Side-chain swaps in an antibody Fv designed against a LysM domain-containing protein

The target is a LysM domain-containing protein from Asteraceae.

Target sequence: MTTIEGRTVSLDFTIPVPFCSSVVGVKSGDTCFGIAQKFKMSSEFFDIINPNLNCNKLFIGEWICVDGL

Starting Fv, with the heavy and light chains each numbered sequentially: VH: QVQLVQSGAEVKKPGASVKVSCKASGYSGRPAAIHWVRQAPGQGLEWMGETILKVPFSTYNEKFKGKATMTRDTSTSTAYMELSSLRSEDTAVYYCTIGFFGSYDENYWGQGTLVTVSS VL: DIVMTQTPLSLSVTPGQPASISCRSSQSLLYSDGDNFLEWYLQKPGQSPKLLIYKASNRASGVPDRFSGSGSGTGFTLKISRVEAEDVGVYYCFQWYGSDNTFGGGTKLEIK

Computed backbone of the complex, before any changes:
């Protein structure tokens, strides 16, 4: 149970805590969609193993998880 | 060795539904998706969508949204594809194939399931 | 959708002779890392499809070296240097660059 603005809200705990077993560095021209497609994974799975990633602000050399869970 | 075994042939009337299964074995729980591919009689291959085995997310070819529902049961390592409101043009062989994330040269397909829709 | 166009629709080849199959995409399949998101499959009569070539030019495990893939961007070619009887079937190109993956229409290979 978490309180926001004085109200109690329920967090959804159905998504597993991710473990990353392999990373790649962002290269020029990469997008989150392109990296996900390159590794033949859905965008949903990509997001699950990269929960803190901001796809609108990728920077070169940023580590992206490409194998996890 | 990875193996995909699909459920048997089905004959259905227009308006009915059908649920095809695809049981995966021998893959040791690796991150993967099950893809569904159809082939109408005398026609080419058509990608329908995919379901992730470990988490309940599916991605559909836009053509099949609302027609196909792709699910899975992780306890049995089985993927399912349900087709609703069947029409004669849904007559086809439906294949499943497994795609391991980050792997490019692995090639495992189910044997195909013939679904025949006739009045 | 990315449209994949194969030519020819069919070909008949004398055993031991070369064969060449073309696939063109309506959009470039070349990713910024230099990889093309293009595969080739063979479906032998009565069988499920089998992967031949991945990333446009890499032979899948167990595929004979008489098969080779080439091309980049929007144009791709599958070549068989010496056709054998076991090569009969329908060849498909396949792209996974777009969100809706698509196959080409297929090319039927027959033995003369």
């Amino acid at each position: 149970m978490t309180t926001i603005e004085g109200r109690t809200v329920s967090l959804d705990f159905t998504i597993p805590v991710p473990f990353c077993s392999s990373v790649v560095g962002v290269k020029s021209g990469d997008t989150c969609f392109g990296i996900a497609q390159k590794f033949k994974m859905s965008s949903e799975f990509f997001d699950i193993i990269n929960p803190n990633l901001n796809c609108n602000k990728l920077f070169i050399g940023e580590w992206i998880c490409v194998d996890g869970l | 060795q990875v193996q995909l075994v699909q459920s048997g042939a089905e004959v259905k009337k227009p308006g009915a539904s059908v649920k095809v299964s695809c049981k995966a074995s021998g893959y040791s729980g690796r991150p993967a998706a099950i893809h569904w591919v159809r082939q109408a009689p005398g026609q080419g291959l058509e990608w329908m969508g995919e379901t992730i085995l470990k988490v309940p997310f599916s991605t559909y070819n836009e053509k099949f949204k609302g027609k196909a529902t792709m699910t899975r049961d992780t306890s049995t390592s089985t993927a399912y594809m349900e087709l609703s409101s069947l029409r004669s043009e849904d007559t086809a062989v439906y294949y499943c194939t497994i795609g391991f994330f980050g792997s490019y040269d692995e090639n495992y397909w189910g044997q195909g399931t013939l679904v025949t829709v006739s009045s | 959708d990315i449209v994949m166009t194969q030519t020819p629709l069919s070909l008949s080849v004398t055993p031991g002779q070369p064969a060449s199959i073309s696939c063109r995409s309506s959009q470039s399949l070349l990713y910024s890392d230099g990889d093309n998101f293009l595969e080739w499959y063979l479906q032998k009569p009565g069988q499920s499809p089998k992967l031949l070539i991945y990333k446009a030019s890499n032979r899948a495990s167990g595929v004979p070296d008489r098969f080779s893939g080439s091309g980049s961007g929007t144009g791709f070619t599958l070549k068989i240097s010496r056709v054998e009887a076991e090569d009969v079937g329908v060849y498909y190109c396949f792209q996974w660059y777009g969100s809706d993956n698509t196959f080409g229409g297929g090319t039927k290979l027959e033995i003369k």

Every structure and outcome here comes from computational prediction, not from laboratory measurement.

Trial 1. Heavy Phe101Tyr + light Gly98Val decreases predicted affinity, and the starting Fv remains the working design. In CDR-H3, tyrosine rests against target Lys40, Met41 and Phe45 as phenylalanine does. In CDR-L3, valine keeps the glycine's backbone hydrogen bond to target Gln37. Heavy Pro31 loses contact with target Phe45, but the swapped positions keep their partners, so the contacts do not show which swap is costly.

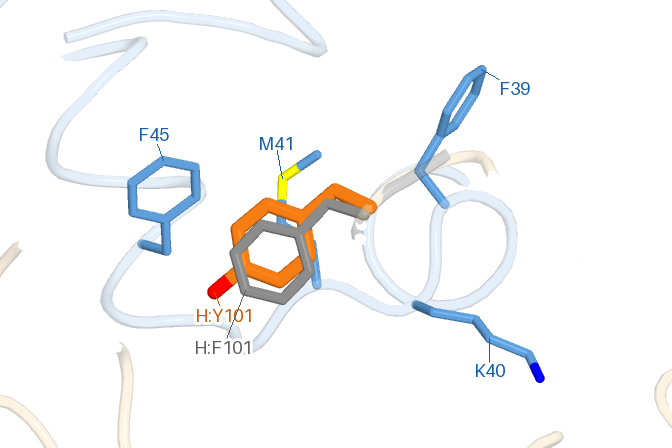
Heavy Phe101Tyr beside target Phe39, Lys40, Met41 and Phe45, with the old side chain gray, the new one orange and target residues blue. Throughout, dashed lines are the polar contacts of just the one model drawn; some don't hold up in repeat predictions, and the text doesn't count them.

Trial 2. With light Asp35Trp, predicted affinity decreases sharply, and the swap is dropped. Asp35, in CDR-L1, only grazes target Lys38, yet the tryptophan variant cannot be placed reliably on the target. The aspartate may contribute a useful negative charge near the lysine, or the bulky indole may disturb the loop.

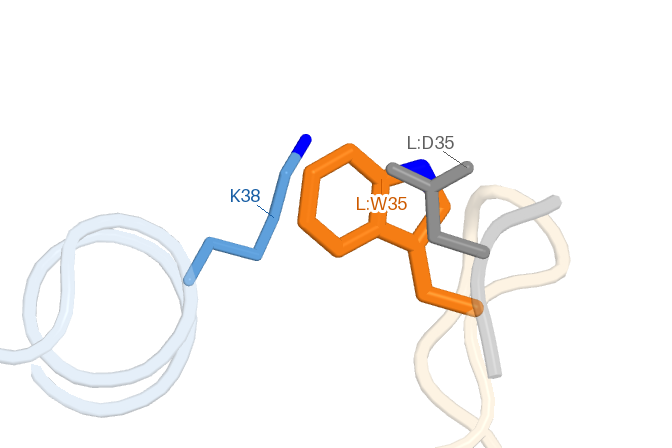
Light Asp35Trp near target Lys38.

Trial 3. Heavy Gly99Val increases predicted affinity and enters the working design. The CDR-H3 glycine makes no consistent contact with the target, whereas valine lies against target Lys40. A lysine has a long hydrocarbon stem beneath its charged tip, and a small nonpolar side chain probably helps by covering part of it. Valine may also make the loop less flexible.

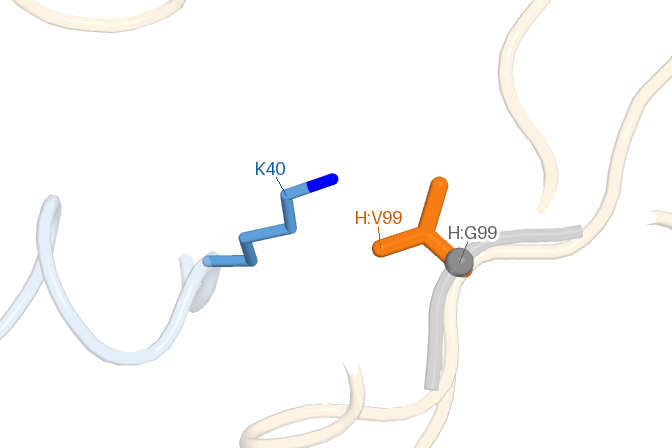
Heavy Gly99Val beside target Lys40.

Trial 4. Heavy Phe101Tyr, now on its own, leaves predicted affinity essentially unchanged and is not kept. Either ring contacts target Lys40, Met41 and Phe45, and the added hydroxyl finds no hydrogen-bond partner on the target. This points to light Gly98Val as the likely liability in trial 1, although the background now includes heavy Val99.

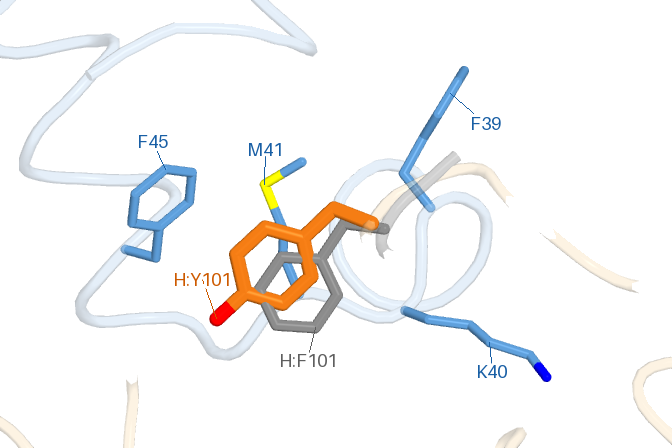
Heavy Phe101Tyr with target Phe39, Lys40, Met41 and Phe45.

Trial 5. Heavy Phe101Leu + light Asp33Ile produces a large decrease in predicted affinity, and neither swap is retained. No dependable binding arrangement emerges. The pair removes both the aromatic ring lying against target Lys40, Met41 and Phe45 and the CDR-L1 carboxylate that forms a salt bridge with target Lys38. Leucine offers less flat surface and isoleucine cannot pair with a charge, so either loss could be responsible.

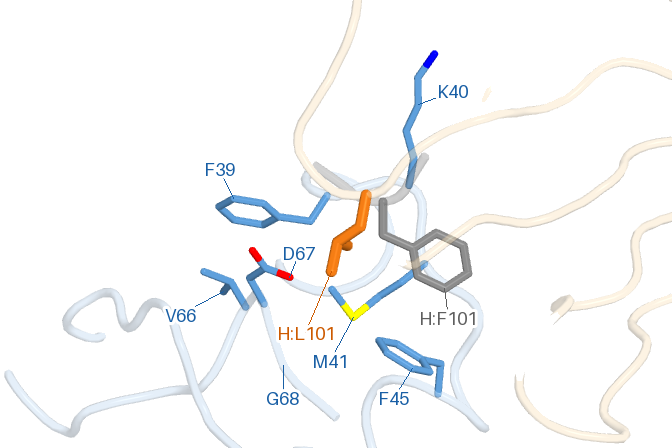
Heavy Phe101Leu, with the variant overlaid on the earlier design's pose, among target Phe39, Lys40, Met41, Phe45, Val66, Asp67 and Gly68.

Trial 6. Under heavy Phe57Ile, predicted affinity increases, and the variant becomes the working design. Both side chains at this CDR-H2 position touch Glu44 and Ile48 on a target helix. Three other contacts disappear: heavy Pro31 with target Phe45, heavy Lys54 with target Leu69, and heavy Val55 with target Ile48. The smaller, branched side chain may fit the helix surface more comfortably, but the contacts do not account for the gain.

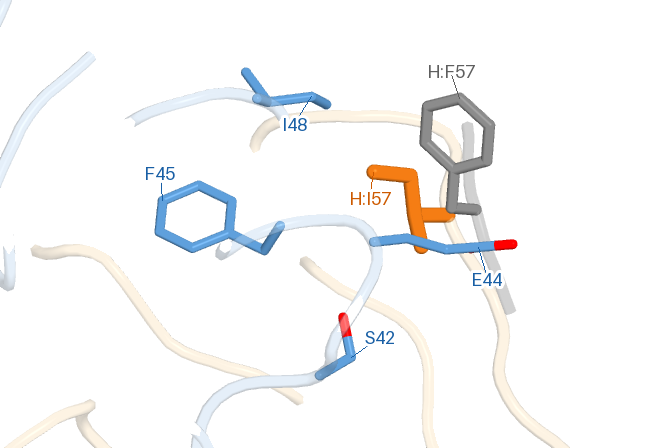
Heavy Phe57Ile near target Ser42, Glu44, Phe45 and Ile48.

Trial 7. Light Phe37Leu + light Ser99Thr decreases predicted affinity and is set aside. Phe37, in CDR-L1, lies against target Gln37 and Lys38, while leucine only just reaches Lys38. In CDR-L3, the serine's contact with target Phe33 gives way to a threonine that merely brushes Phe33 and Gln37. Light Tyr31 also stops resting on target Asp30.

In compensation, heavy Pro31 regains target Phe45 and light Asp35 forms a salt bridge with target Lys38, but the positive light Lys55 also comes close to that lysine. Looser packing along this target helix is a plausible cause, though the two swaps cannot be separated.

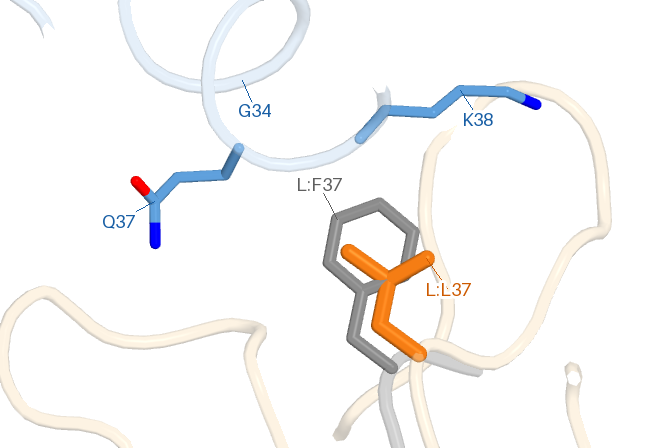
Light Phe37Leu near target Gly34, Gln37 and Lys38.

Trial 8. After light Ser99Glu, predicted affinity stays about the same, so serine remains. Glutamate touches target Phe33 as serine does, and its charge gains no salt bridge. The contact seems to depend little on the length or charge of the side chain.

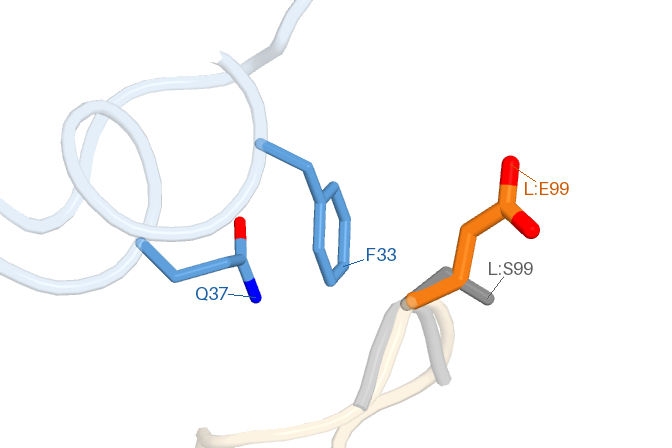
Light Ser99Glu near target Phe33 and Gln37.

Trial 9. Light Tyr31Lys decreases predicted affinity steeply and is discarded. This CDR-L1 tyrosine lies against target Asp30 and Gly34 and hydrogen-bonds to Asp30 and to the backbone of target Ile35. With lysine, the position of the Fv on the target becomes uncertain. Although lysine could in principle pair with Asp30, it probably cannot replace a flat ring over the surface that Gly34 leaves open, and target Lys38 nearby may repel it.

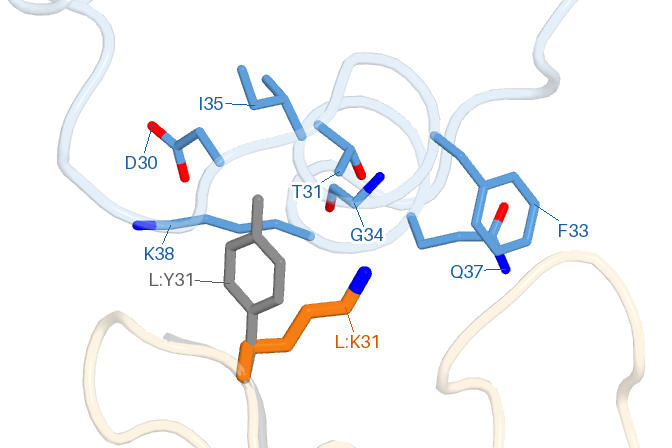
Light Tyr31Lys, with the variant overlaid on the earlier design's pose, among target Asp30, Thr31, Phe33, Gly34, Ile35, Gln37 and Lys38.

Trial 10. Heavy Pro31Asn + light Trp96Tyr increases predicted affinity, and both swaps join the working design. In CDR-H1, proline makes only glancing contact with target Phe45, Asp67 and Gly68. Asparagine hydrogen-bonds to Asp67 and the Gly68 backbone, on a target strand. In CDR-L3, tyrosine keeps the backbone hydrogen bond to target Gln37 and the contact with target Lys40, but gives up the tryptophan's packing against Gln37.

Heavy Lys54 and Val55 now reach target Leu69, and heavy Ile57 reaches target Phe45. The new hydrogen bonds are an appealing explanation, but the gain belongs to the pair.

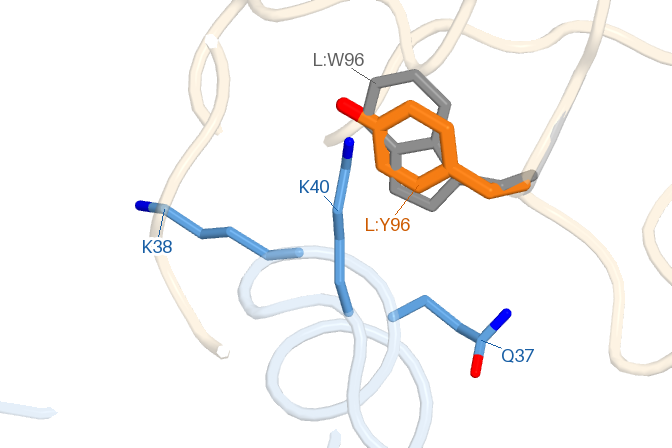
Light Trp96Tyr beside target Gln37, Lys38 and Lys40.

Trial 11. Heavy Lys54Glu makes no appreciable difference to predicted affinity and is not adopted. Both residues at this CDR-H2 position lean on Leu69, the last residue of the target sequence. The indifference to charge reversal suggests that the contact uses the hydrocarbon portion common to both side chains.

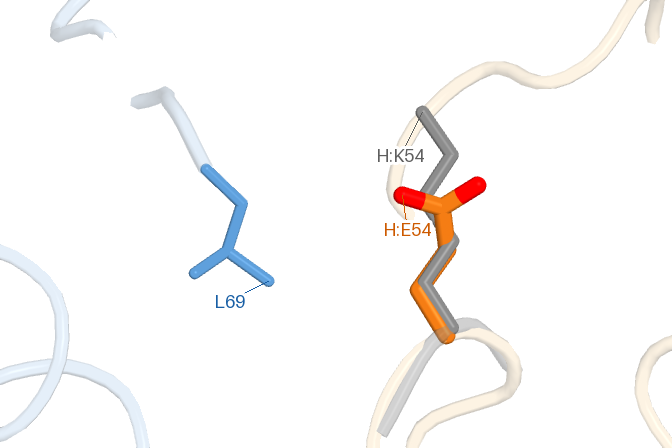
Heavy Lys54Glu beside target Leu69.

Trial 12. With light Tyr31Asp + light Tyr96Trp, predicted affinity decreases, and the working design stands. Asp31 forms a salt bridge with target Lys38, but gives up the tyrosine's packing on target Asp30 and Gly34 and its hydrogen bonds to Asp30 and the backbones of target Thr31 and Ile35. The restored Trp96 again lies against target Gln37 as well as Lys40.

Light Ser32 shifts its hydrogen bond from the target Gly29 backbone to Asp30, and light Asp33 and Asp35 form salt bridges with target Lys27 and Lys38, respectively. Heavy Ile57 loses target Phe45 and Ile48. The added charge pairs apparently do not make up for the lost packing and hydrogen bonds.

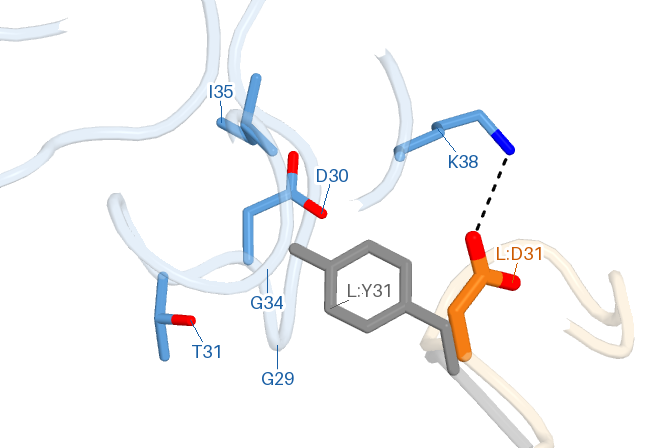
Light Tyr31Asp near target Gly29, Asp30, Thr31, Gly34, Ile35 and Lys38.

Trial 13. Light Tyr31His + light Asp33Asn brings a large decrease in predicted affinity and is not carried forward. Histidine still covers target Gly34 and hydrogen-bonds to its backbone and to target Thr31, but no longer engages target Asp30 or Ile35. The neutral Asn33 loses the salt bridge to target Lys38 and only skims Asp30 and Gly34.

Heavy Asn31 gains target Phe45, while heavy Val55 and Ile57 lose it and heavy Tyr104 leaves target Lys40. As in trial 5, removal of light Asp33 accompanies a severe loss. This suggests that its charge matters, although a second swap confounds both cases.

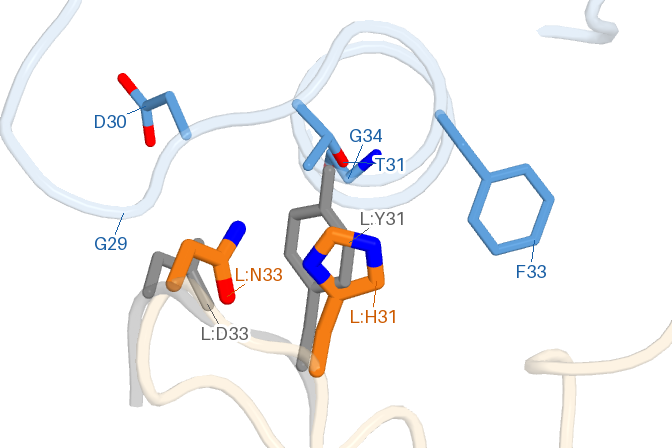
Light Tyr31His + light Asp33Asn, with the old binder overlaid on the new pose, near target Gly29, Asp30, Thr31, Phe33 and Gly34.

Trial 14. Light Ser99Phe leaves predicted affinity roughly level, and serine is retained. Phenylalanine touches target Phe33 just as serine and glutamate do. Bringing two aromatic rings together offers no evident advantage here, perhaps because the contact is too exposed to bury much more surface.

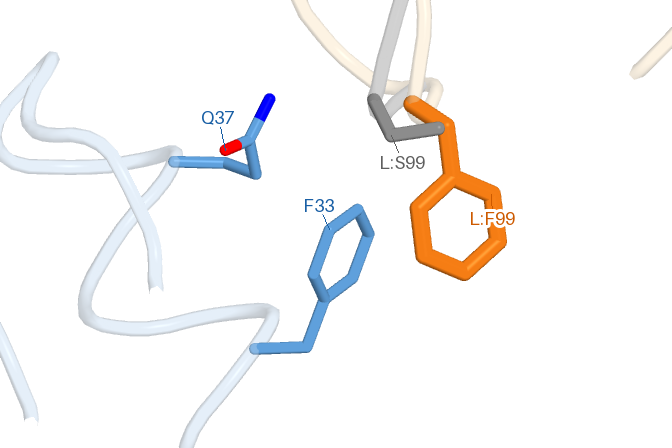
Light Ser99Phe near target Phe33 and Gln37.

Trial 15. For heavy Ile52Ser + heavy Ile57Val, predicted affinity is little changed, and both isoleucines stay. In CDR-H2, Ser52 keeps only a trace of the contact with target Phe45, while Val57 holds target Glu44 but loses Phe45 and Ile48. Meanwhile, heavy Asn31 gains contact with Phe45 and heavy Thr59 hydrogen-bonds to Glu44. These additions may offset the losses, or this nonpolar packing may contribute only modestly.

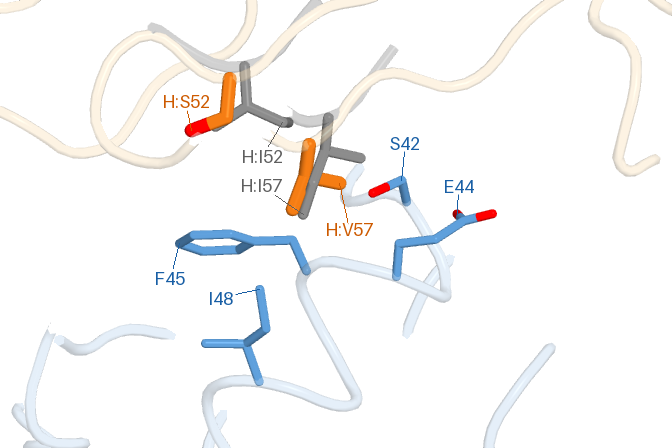
Heavy Ile52Ser + heavy Ile57Val near target Ser42, Glu44, Phe45 and Ile48.

Trial 16. Heavy Asn31Arg neither increases nor decreases predicted affinity appreciably, so asparagine stays. In place of the hydrogen bonds to target Asp67 and the Gly68 backbone, arginine makes a salt bridge with Asp67, rests on Gly68 and hydrogen-bonds to target Ser21. Heavy Lys54 loses target Leu69. The two side chains appear to be comparable ways of engaging this polar patch.

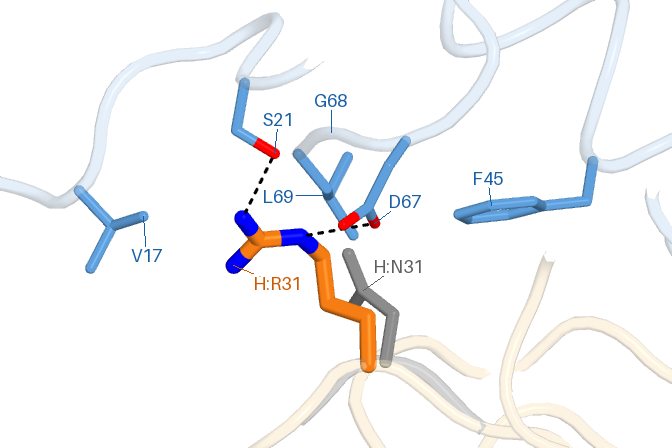
Heavy Asn31Arg among target Val17, Ser21, Phe45, Asp67, Gly68 and Leu69.

Trial 17. Light Tyr31Asp alone decreases predicted affinity and is left out. The tyrosine's contacts with target Asp30, Thr31, Gly34 and Ile35 vanish, and aspartate only grazes target Lys38. Light Ser32 again trades the target Gly29 backbone for Asp30, light Asp33 pairs with target Lys27, and heavy Thr59 hydrogen-bonds to target Glu44. This swap is therefore enough to explain the decrease in trial 12. Since lysine also fares poorly here, the missing ring and hydroxyl are a likelier cause than either charge.

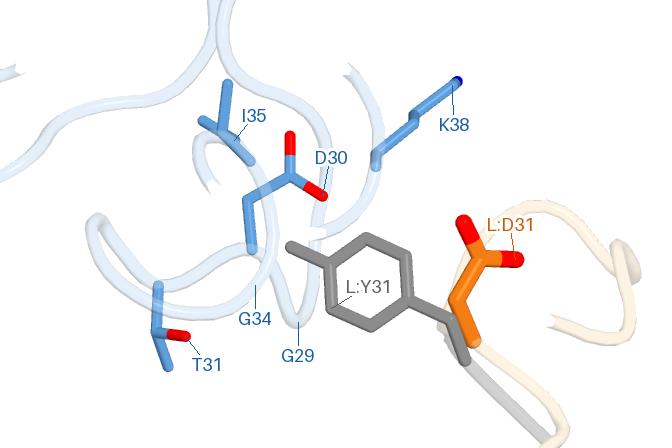
Light Tyr31Asp with target Gly29, Asp30, Thr31, Gly34, Ile35 and Lys38.

The best design overall is the one reached in trial 10, carrying heavy Pro31Asn + heavy Phe57Ile + heavy Gly99Val + light Trp96Tyr. Its interface is modelled with confidence, and its predicted affinity is far above that of the starting Fv.

Final Fv: VH: QVQLVQSGAEVKKPGASVKVSCKASGYSGRNAAIHWVRQAPGQGLEWMGETILKVPISTYNEKFKGKATMTRDTSTSTAYMELSSLRSEDTAVYYCTIVFFGSYDENYWGQGTLVTVSS VL: DIVMTQTPLSLSVTPGQPASISCRSSQSLLYSDGDNFLEWYLQKPGQSPKLLIYKASNRASGVPDRFSGSGSGTGFTLKISRVEAEDVGVYYCFQYYGSDNTFGGGTKLEIK

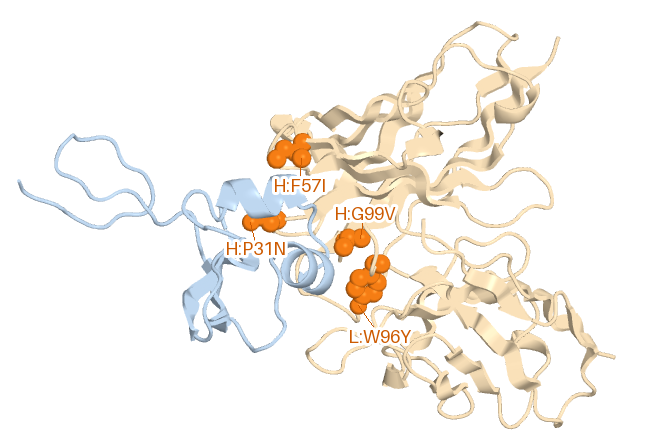
The whole final complex, with the target pale blue, the binder pale orange and the side chains that differ from the start as orange spheres.

The predictions favor a binder that closely covers the target from Gly29 to Lys40. Light position 31 is best served by tyrosine, which combines a ring over target Gly34 with several hydrogen bonds. Acidic light Asp33 and Glu39 pair with target Lys38 and Lys40, respectively, although Glu39 is untested. Around those lysines, the predictions favor a small nonpolar valine at heavy 99 and an aromatic ring, phenylalanine or tyrosine, at heavy 101. Light Phe37 and Tyr96 add further aromatic packing. Hydrogen bonds involving backbone atoms tie light 96 and 98 to target Gln37, heavy Tyr104 to target Lys38, and heavy Gly102 to target Phe39.

Elsewhere, the predictions prefer isoleucine to phenylalanine at heavy 57, against target Glu44, Phe45 and Ile48, and accept either asparagine or arginine at heavy 31 as a hydrogen-bond donor to target Asp67. Heavy 54 and light 99 are indifferent to the single swaps tried. The clearest things to avoid are a charged replacement for light Tyr31 and tryptophan at light 35. On the less certain evidence of paired swaps, the predictions also favor keeping the charge of light Asp33, the rings at light 37 and heavy 101, and the glycine at light 98.